# Designing an antibody Fv against an XRE-family transcriptional regulator

The target is a transcriptional regulator with an XRE-family HTH domain.

Target sequence: MYIIKPRLGAILKEKGWTQTALADKANVPQSAISRFDKNEQHKDVHLFAISRALGLTIEELFIIEEIDAEE

Starting Fv, numbered sequentially along each chain: VH: QVQLVQSGAEVKKPGASVKVSCKASGYTFTNRDINWMRQAPGQGLEWMGWIDPNSGSTTYADKFQGRVTFTLDTSISTAYMELSRLRSDDTAVYYCARYNGYSNSQAFRYWGQGTLVTVSS VL: DVVMTQSPLSLPVTLGQPASISCRSSQSVVNKNLYTELHWYLQKPGQSPQLLIYLASYRYSGVPDRFSGSGSGTDFTLKISRVEAEDVGVYYCMQSVDGLATFGQGTKLEIK

Co-folded model of the target and the binder:
């Protein structure tokens, strides 16, 4: 089982980007950026656009922690 | 549940070798690296290196290069650490540890219980 | 080699008071995918180390919220808002960039 935590704020901090700059580059609403780390659901098109604007994969927008053993 | 269970305490003389085992359960053994650390009495943690059970690839910390060997027995899901030409300052608790599952972060979530190795005349 | 330097090395605290531990790395611990590979462990007396904070600021499951991690680049801090008796032990920071791990020297937290 996986625990998945969004980390967009941390990425922006490391790149030195504002939320507005990312929203403009990804062509997504700024509210989708500002709420990203609080939301448990994200639109597919936002995931794709944000990851491409950052030069990352969609998976890399998240902290992924596997809990419990594989069977 | 993921578990790492280590072999029992050992007493060795200087110049000997020791081989500590780490038996893994609760996951597919070949899917995750096993890391080795040690901790001398009253001292901090020291990373020794890792082994990839899928490929057998190893990385040894520079301090231990040439004296440490990591090996596997995948049929019993067990990793081994062998340290040769033991000195009194190799007296330590030795730990095996594994990263969290999917490799998005390289933090050690799972630790063995530790194996005390005492090197004395 | 990445050198991790903790301060203080000894930290006597009064129950209920805050505590703060610093960790500095000799070079950036941010990997190519922008993950900050800086982690904190607690080793309670007689026990194996246990993970507290991973990736600088993320609390591991089951860790009380009085623990927090912060920092970026080369400067990191672990804070305990109110120290409890069960918090006694040695705290270690660790970097793991590029699959090569390095621990700080440890900070021994004691109730005074």
């Amino acid at each position: 089982m996986y625990i998945i935590k969004p980390r967009l704020g941390a990425i922006l901090k490391e790149k030195g980007w504002t939320q507005t700059a990312l929203a403009d580059k990804a062509n997504v609403p700024q509210s989708a950026i500002s709420r990203f780390d609080k939301n448990e659901q994200h639109k597919d098109v936002h995931l794709f656009a944000i990851s491409r604007a950052l030069g990352l994969t969609i998976e890399e927008l998240f902290i992924i922690e596997e809990i419990d053993a594989e069977e | 549940q993921v578990q790492l269970v280590q072999s029992g305490a050992e007493v060795k003389k200087p110049g000997a070798s020791v081989k500590v085992s780490c038996k893994a359960s609760g996951y597919t053994f070949t899917n995750r690296d096993i890391n080795w650390m040690r901790q001398a009495p009253g001292q901090g943690l020291e990373w020794m290196g890792w082994i990839d059970p899928n490929s057998g690839s190893t990385t040894y910390a520079d301090k231990f290069q040439g004296r440490v060997t990591f090996t596997l027995d995948t049929s019993i899901s067990t990793a081994y650490m062998e340290l040769s030409r033991l000195r009194s300052d190799d007296t330590a608790v030795y730990y095996c540890a594994r990263y969290n599952g999917y490799s998005n972060s390289q933090a050690f979530r799972y630790w063995g219980q530790g194996t005390l190795v005492t090197v004395s005349s | 080699d990445v050198v991790m330097t903790q301060s203080p090395l000894s930290l006597p605290v009064t129950l209920g008071q805050p505590a703060s531990i610093s960790c500095r790395s000799s070079q950036s611990v941010v990997n190519k995918n922008l993950y900050t590979e800086l982690h904190w462990y607690l080793q309670k007396p007689g026990q194996s180390p246990q993970l507290l904070i991973y990736l600088a600021s993320y609390r591991y499951s089951g860790v009380p919220d009085r623990f927090s991690g912060s920092g970026s680049g080369t400067d990191f801090t672990l804070k305990i808002s109110r120290v409890e008796a069960e918090d006694v032990g040695v705290y270690y920071c660790m970097q793991s960039v590029d699959g090569l791990a390095t621990f700080g020297q440890g900070t021994k937290l004691e109730i005074k």

Every structure and binding outcome here is a prediction from a modeled interface, not a measurement.

## CDR-L1 and CDR-H1

What does light-chain Y35E/T36R/R59D do to the starting baseline? Tyr35 rests against target Arg7, Glu60 and Ile63 and hydrogen-bonds to the Phe62 backbone, while Thr36 and Arg59 only graze target Glu14 and Lys5, respectively.

Prediction: The mutant underperforms in silico and has no reliable pose. Losing the tyrosine ring is a plausible cause, but the substitutions cannot be judged separately.

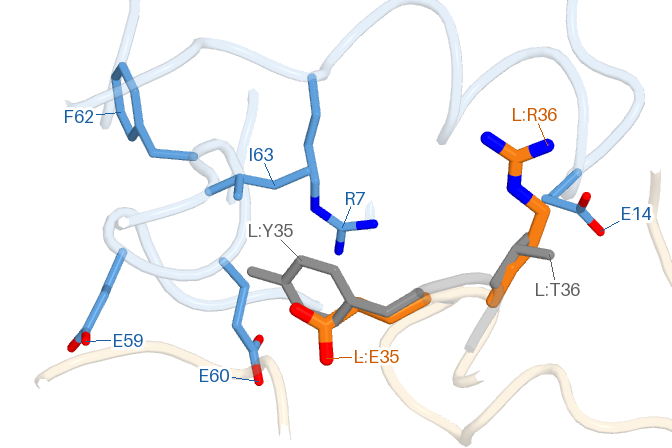
Light-chain Y35E/T36R near target Arg7, Glu14 and Glu60, with old side chains gray, new ones orange and target residues blue. Only one of the repeated predictions is pictured each time, with dashes for its possible hydrogen bonds; only those that persist from model to model count as bonds in the text.

What if heavy-chain R32G accompanies light-chain Y35H? Arg32 forms a salt bridge with target Glu66, and Tyr35 lies against target Arg7, Glu60 and Ile63.

Prediction: Predicted affinity falls, and the complex is uncertain. Glycine cannot make the salt bridge, and the smaller, more polar histidine may replace tyrosine poorly.

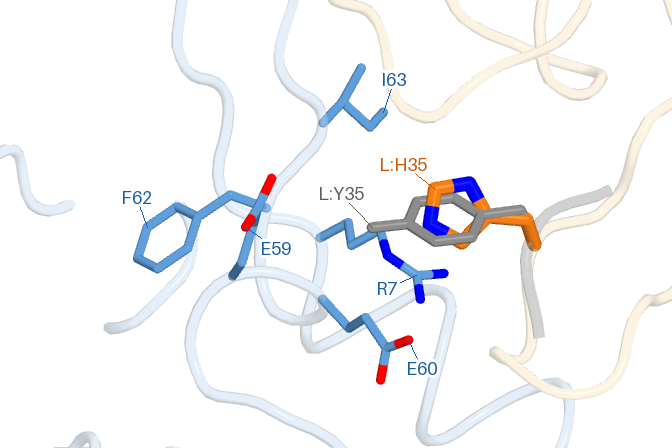
Light-chain Y35H beside target Arg7, Glu60, Phe62 and Ile63.

How does heavy-chain Y27W/N31Y fare? Neither original CDR-H1 residue touches the target consistently.

Prediction: Modeled binding is about the same, so the baseline stays. The pose is too uncertain to show whether the larger rings reach the target.

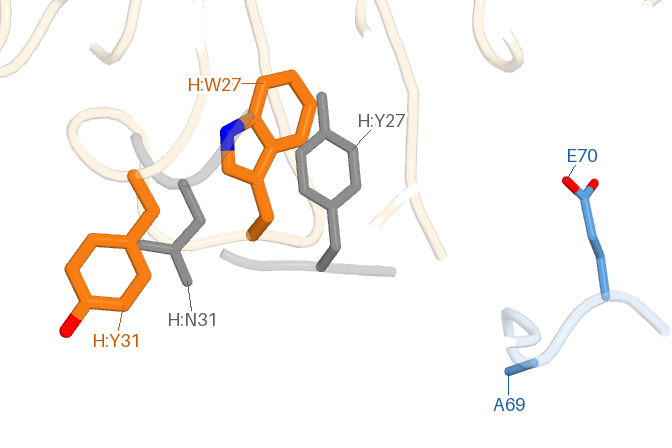
Heavy-chain Y27W/N31Y with target Ala69 and Glu70.

What follows from light-chain N33S/E37Y? Asn33 touches and hydrogen-bonds to target Glu60, and its backbone bonds to target Arg7. Glu37 has no lasting contact.

Prediction: The pair is predicted to boost binding and joins the baseline. Ser33 keeps the asparagine's contacts, while Tyr37 stays out of the interface. In the heavy chain, Val2 now touches target Asp68, Arg98 forms a salt bridge with it, and Gly101 pairs backbones with target Glu66. Some light-chain contacts with target Ile63 and Glu65 disappear. The Fv may be settling differently, through either substitution.

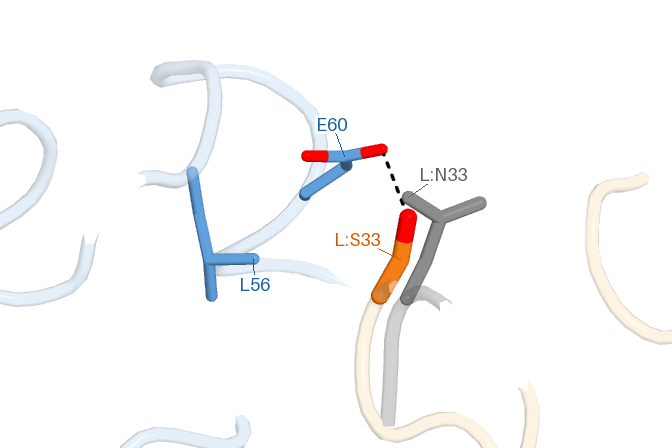
Light-chain N33S beside target Leu56 and Glu60.

What happens with heavy-chain G101A plus light-chain S33N/Y35R? The Gly101 backbone bonds to target Glu66 and Asp68, while Ser33 and Tyr35 both engage target Arg7 and Glu60.

Prediction: This mutant is far less likely to bind, by the model, and no dependable pose emerges. An added methyl group could disturb the CDR-H3 backbone, and Arg35 could repel target Arg7.

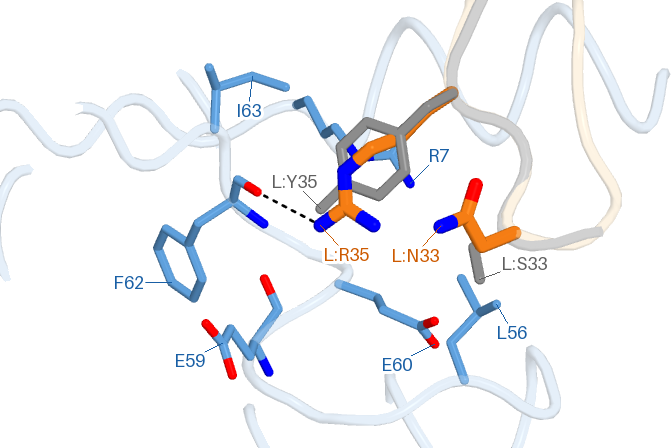
Light-chain S33N/Y35R near target Arg7, Leu56 and Glu60.

Does heavy-chain G26K matter? Gly26, in CDR-H1, only brushes target Ala69.

Prediction: Predicted affinity rises, and G26K is carried forward. The contacts do not explain why: Lys26 finds no stable partner, heavy-chain Arg32 loses its salt bridge to target Glu66, and light-chain Tyr54 leaves target Glu65. Long-range attraction to the target's acidic tail is one possibility.

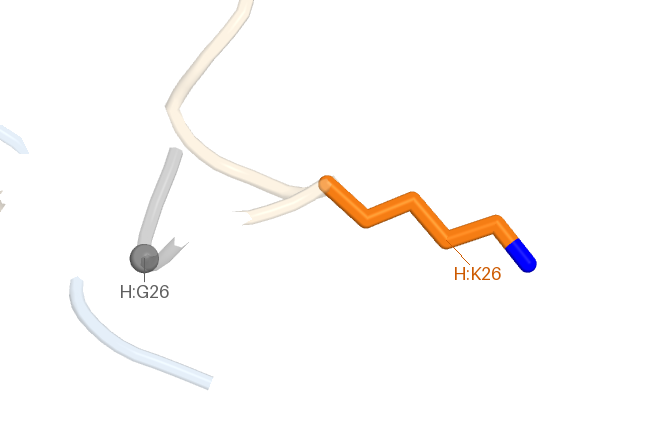
Heavy-chain G26K, with the old binder laid onto the new pose and no target residue close enough to draw.

## CDR-H3 and CDR-L1

How does light-chain S33N/Y35R behave alongside heavy-chain N100S? Asn100 hydrogen-bonds to target Glu65, and Ser33 and Tyr35 still meet target Arg7 and Glu60.

Prediction: The mutant is inferior by the score. Ser100 keeps its bond and adds one to the target Glu66 backbone, and Asn33 preserves the serine's contacts. Arg35 retains the bond to the target Phe62 backbone but puts a positive charge beside Arg7. That repulsion is a likely, though not isolated, cause.

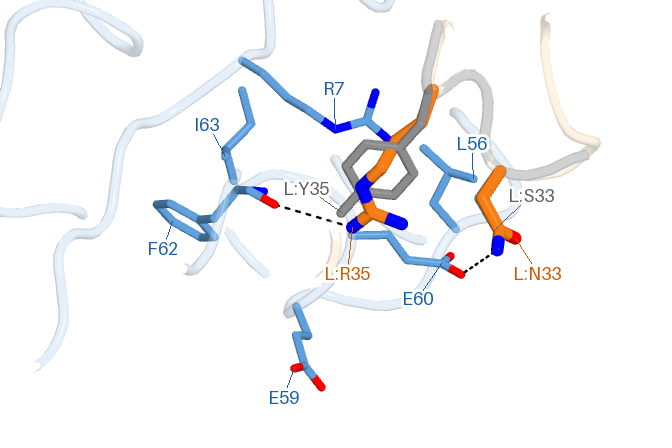
Light-chain S33N/Y35R with target Arg7, Glu60 and Phe62.

What is the effect of light-chain V30H? Val30 leans on Glu14 in a target helix.

Prediction: The substitution is predicted to diminish binding. His30 still touches Glu14 and adds a hydrogen bond to it, so the contacts alone do not account for the decline. Perhaps the bond fails to repay the cost of stripping water from polar groups.

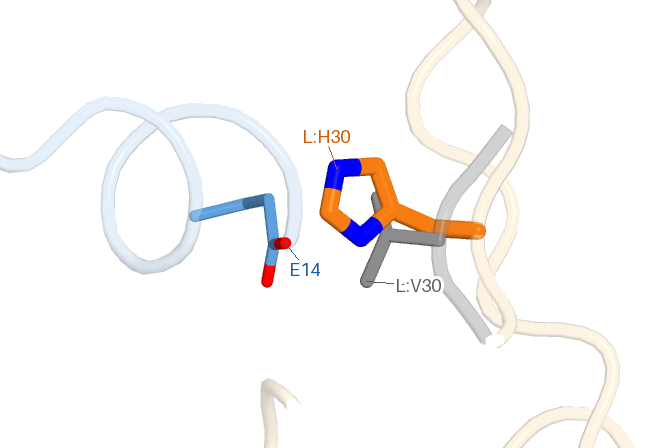
Light-chain V30H beside target Glu14.

What about heavy-chain Y102H/S103W? Tyr102 lies against target Tyr2, Ile64 and Glu66, hydrogen-bonds to Glu59, and bonds to Glu66 through its backbone. Ser103 hydrogen-bonds to target Glu65.

Prediction: In silico, the mutant underperforms. His102 keeps only target Glu59 and Ile64, and Trp103 gives up Glu65 to skim Glu59. Heavy-chain Gly101 and Asn104 also lose backbone pairing with the target strand. This loosening probably outweighs contacts regained elsewhere, including the heavy-chain Arg32 salt bridge.

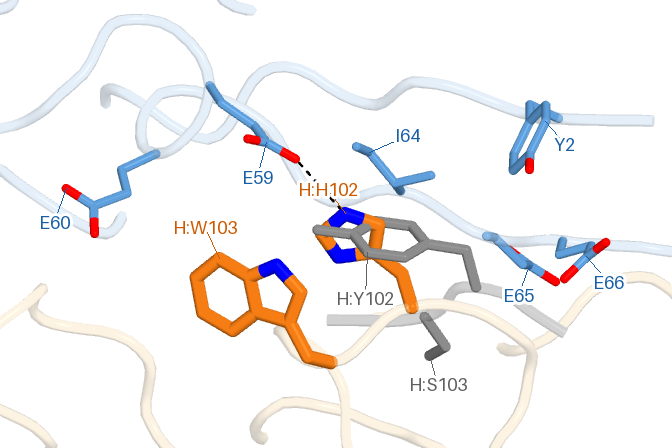
Heavy-chain Y102H/S103W among target Tyr2, Glu59, Ile64, Glu65 and Glu66.

What does light-chain Y35D do alone? Tyr35 presses against target Arg7 and Glu60 and bonds to the Phe62 backbone.

Prediction: Predicted affinity falls sharply, and the model cannot place the Fv reliably. Although aspartate might attract Arg7, it lacks the ring's broad surface and may be repelled by Glu60.

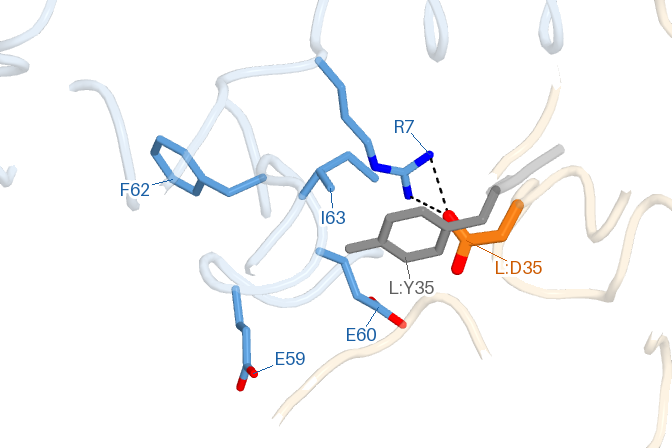
Light-chain Y35D near target Arg7, Glu59, Glu60 and Phe62.

Where does heavy-chain S103T/N104H with light-chain T36I lead? Ser103 bonds to target Glu65. Asn104 hydrogen-bonds to the target backbone at Phe62 and Ile64 and contacts Ile63 and Ile64, while Thr36 grazes target Glu14.

Prediction: By the model, the mutant is less likely to bind. Thr103 loses Glu65, His104 holds only Ile64, and Ile36 remains marginal. The small polar originals in CDR-H3 seem to fit the target strand more closely, though their separate contributions are unknown.

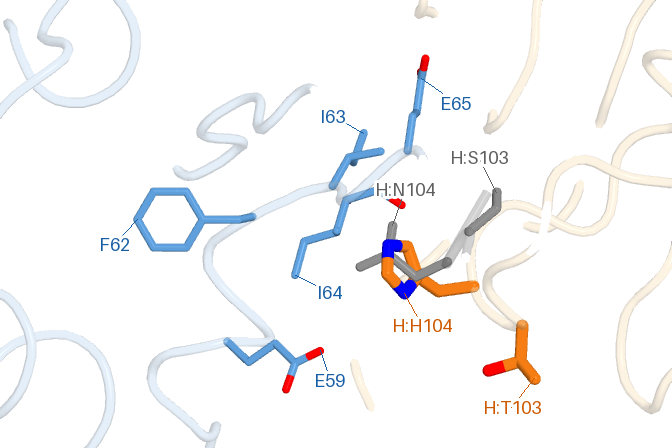
Heavy-chain S103T/N104H along target Phe62, Ile63, Ile64 and Glu65.

How does light-chain Y35F compare with the baseline? It removes the hydroxyl that bonds to the target Phe62 backbone from the ring that meets Arg7 and Glu60.

Prediction: Y35F outperforms in silico and enters the baseline. Phe35 stays against Arg7, without the hydrogen bond or, in this model, the Glu60 contact. Given the other variants here, the useful feature appears to be a large, uncharged, hydrophobic ring, with the hydroxyl dispensable.

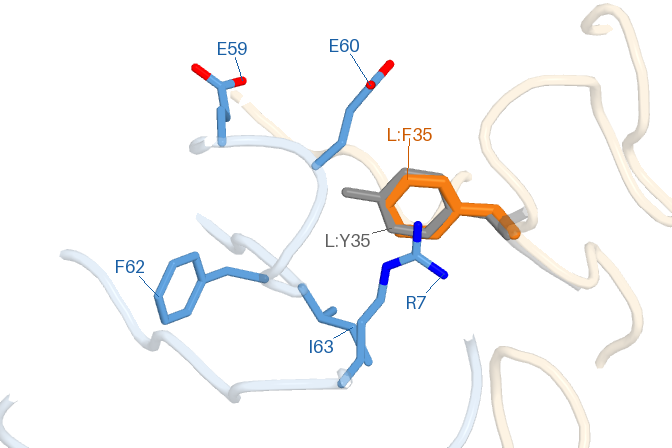
Light-chain Y35F beside target Arg7, Glu60 and Phe62.

What comes of heavy-chain P53A/Y102K? Pro53, in CDR-H2, has no persistent contact, while Tyr102 engages target Glu59, Ile64 and Glu66.

Prediction: Predicted affinity is essentially unchanged, and neither substitution is kept. Ala53 remains uninvolved, and Lys102 touches target Tyr2 and Glu66 without the tyrosine's hydrogen bonds. A positive charge among acidic residues, new heavy-chain Ser103 contacts and the restored heavy-chain Arg32 salt bridge may offset the losses.

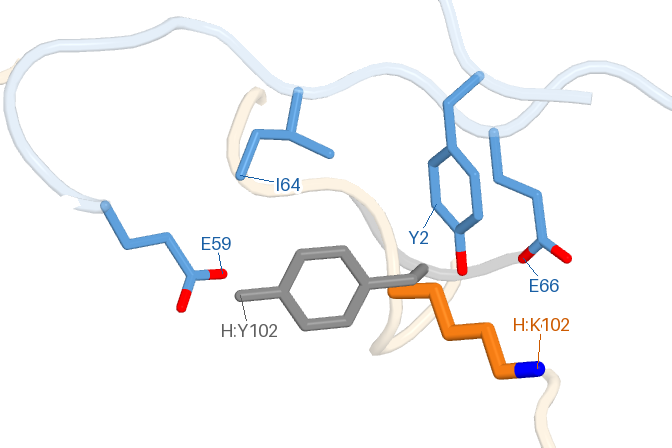
Heavy-chain Y102K with target Tyr2, Glu59, Ile64 and Glu66.

How does the interface respond to light-chain L34I/F35T? Leu34 sits against target Glu14 and Lys15 and bonds through its backbone to target Arg7, which Phe35 also touches.

Prediction: The pair is predicted to diminish binding greatly, leaving no trustworthy pose. Threonine probably cannot cover Arg7 as the ring does, and adjacent beta-branched residues may also distort the loop.

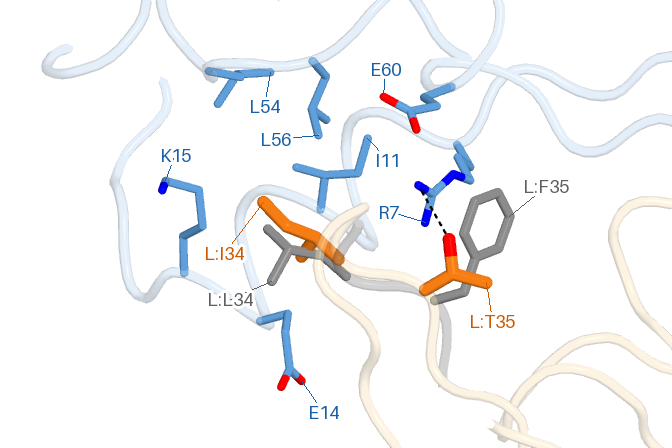
Light-chain L34I/F35T near target Arg7, Glu14, Lys15 and Glu60.

## CDR-L2 and the neighboring loops

What results from heavy-chain Y102K with light-chain S33N/Y58W? Tyr102 contacts target Glu59, Ile64 and Glu66, Ser33 bonds to target Arg7 and Glu60, and Tyr58 rests on target Ile63.

Prediction: By the score, this mutant is inferior. Trp58 adds target Lys5 and Asn33 adds target Leu56, but Lys102 touches only Glu66, and heavy-chain Gly101 loses its backbone pairing. Since Y102K also appears in a neutral mutant, it cannot simply take the blame. Reversing N33S may contribute.

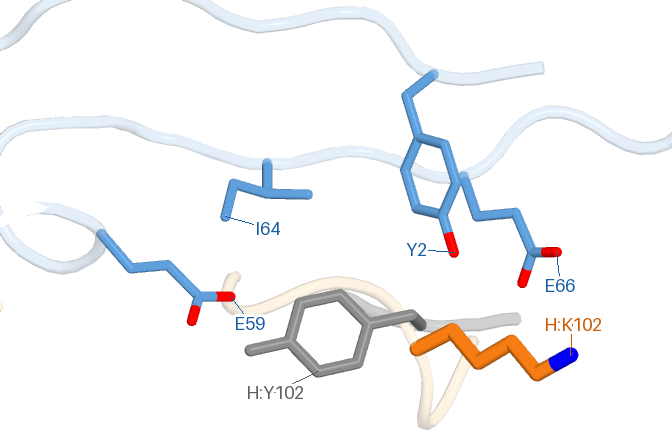
Heavy-chain Y102K near target Tyr2, Glu59, Ile64 and Glu66.

What does heavy-chain N100S do with light-chain Y58W/S96N? Asn100 bonds to target Glu65 and touches Glu66 and Ile67. Tyr58 meets target Ile63, and Ser96, in CDR-L3, has no regular partner.

Prediction: The mutant is superior by the score and becomes the baseline. Ser100 keeps only the Glu65 bond, Asn96 stays uninvolved, and Trp58 spreads across target Lys5, Arg7 and Ile63. The broader ring is a plausible contributor, but Y58W and N100S each also occur in a rejected mutant, and no substitution here is tested alone.

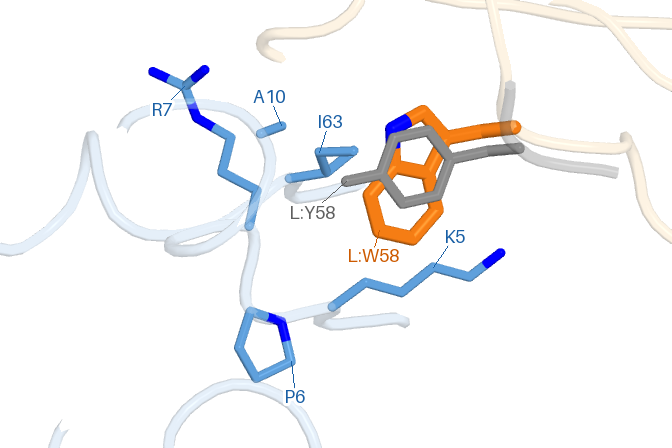
Light-chain Y58W beside target Lys5, Arg7 and Ile63.

## The whole interface

The best design carries heavy-chain G26K/N100S and light-chain N33S/Y35F/E37Y/Y58W/S96N. By the model, it is far more likely to bind than the starting Fv, and its interface is predicted with confidence.

Final sequence: VH: QVQLVQSGAEVKKPGASVKVSCKASKYTFTNRDINWMRQAPGQGLEWMGWIDPNSGSTTYADKFQGRVTFTLDTSISTAYMELSRLRSDDTAVYYCARYSGYSNSQAFRYWGQGTLVTVSS VL: DVVMTQSPLSLPVTLGQPASISCRSSQSVVNKSLFTYLHWYLQKPGQSPQLLIYLASWRYSGVPDRFSGSGSGTDFTLKISRVEAEDVGVYYCMQNVDGLATFGQGTKLEIK

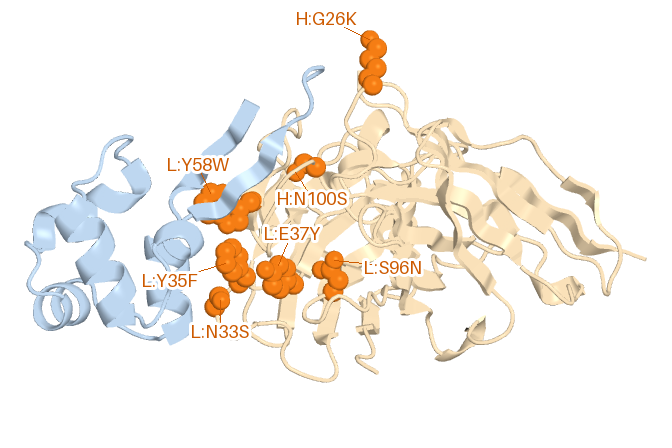
The final complex, with the target pale blue, the binder pale orange and side chains that differ from the start as orange spheres.

The predictions favor a heavy-chain CDR-H3 that lies along the target strand from Phe62 to Ile67. Gly101, Tyr102 and Asn104 pair with the target backbone, and Tyr102 also reaches target Tyr2, Glu59 and Ile64, although lysine is tolerated there in one combination. Small polar side chains at heavy-chain Ser100, Ser103 and Ser105 hydrogen-bond to target Glu65, with heavy-chain Arg109 supplying the opposite charge. Heavy-chain Lys26 is favored without any lasting contact.

On the light chain, they favor a hydrophobic ring at 35 against target Arg7, and nonpolar Val30 and Leu34 against the target helix at Glu14 and Lys15. A small hydrogen-bonding residue at 33 for target Glu60 and a broad aromatic at 58 over target Lys5, Arg7 and Ile63 are supported only in combinations.

The models argue against charged or small residues at light-chain 35, histidine at light-chain 30, and bulkier CDR-H3 combinations that loosen the strand pairing. An extra hydrogen bond or salt bridge does not by itself ensure higher predicted affinity.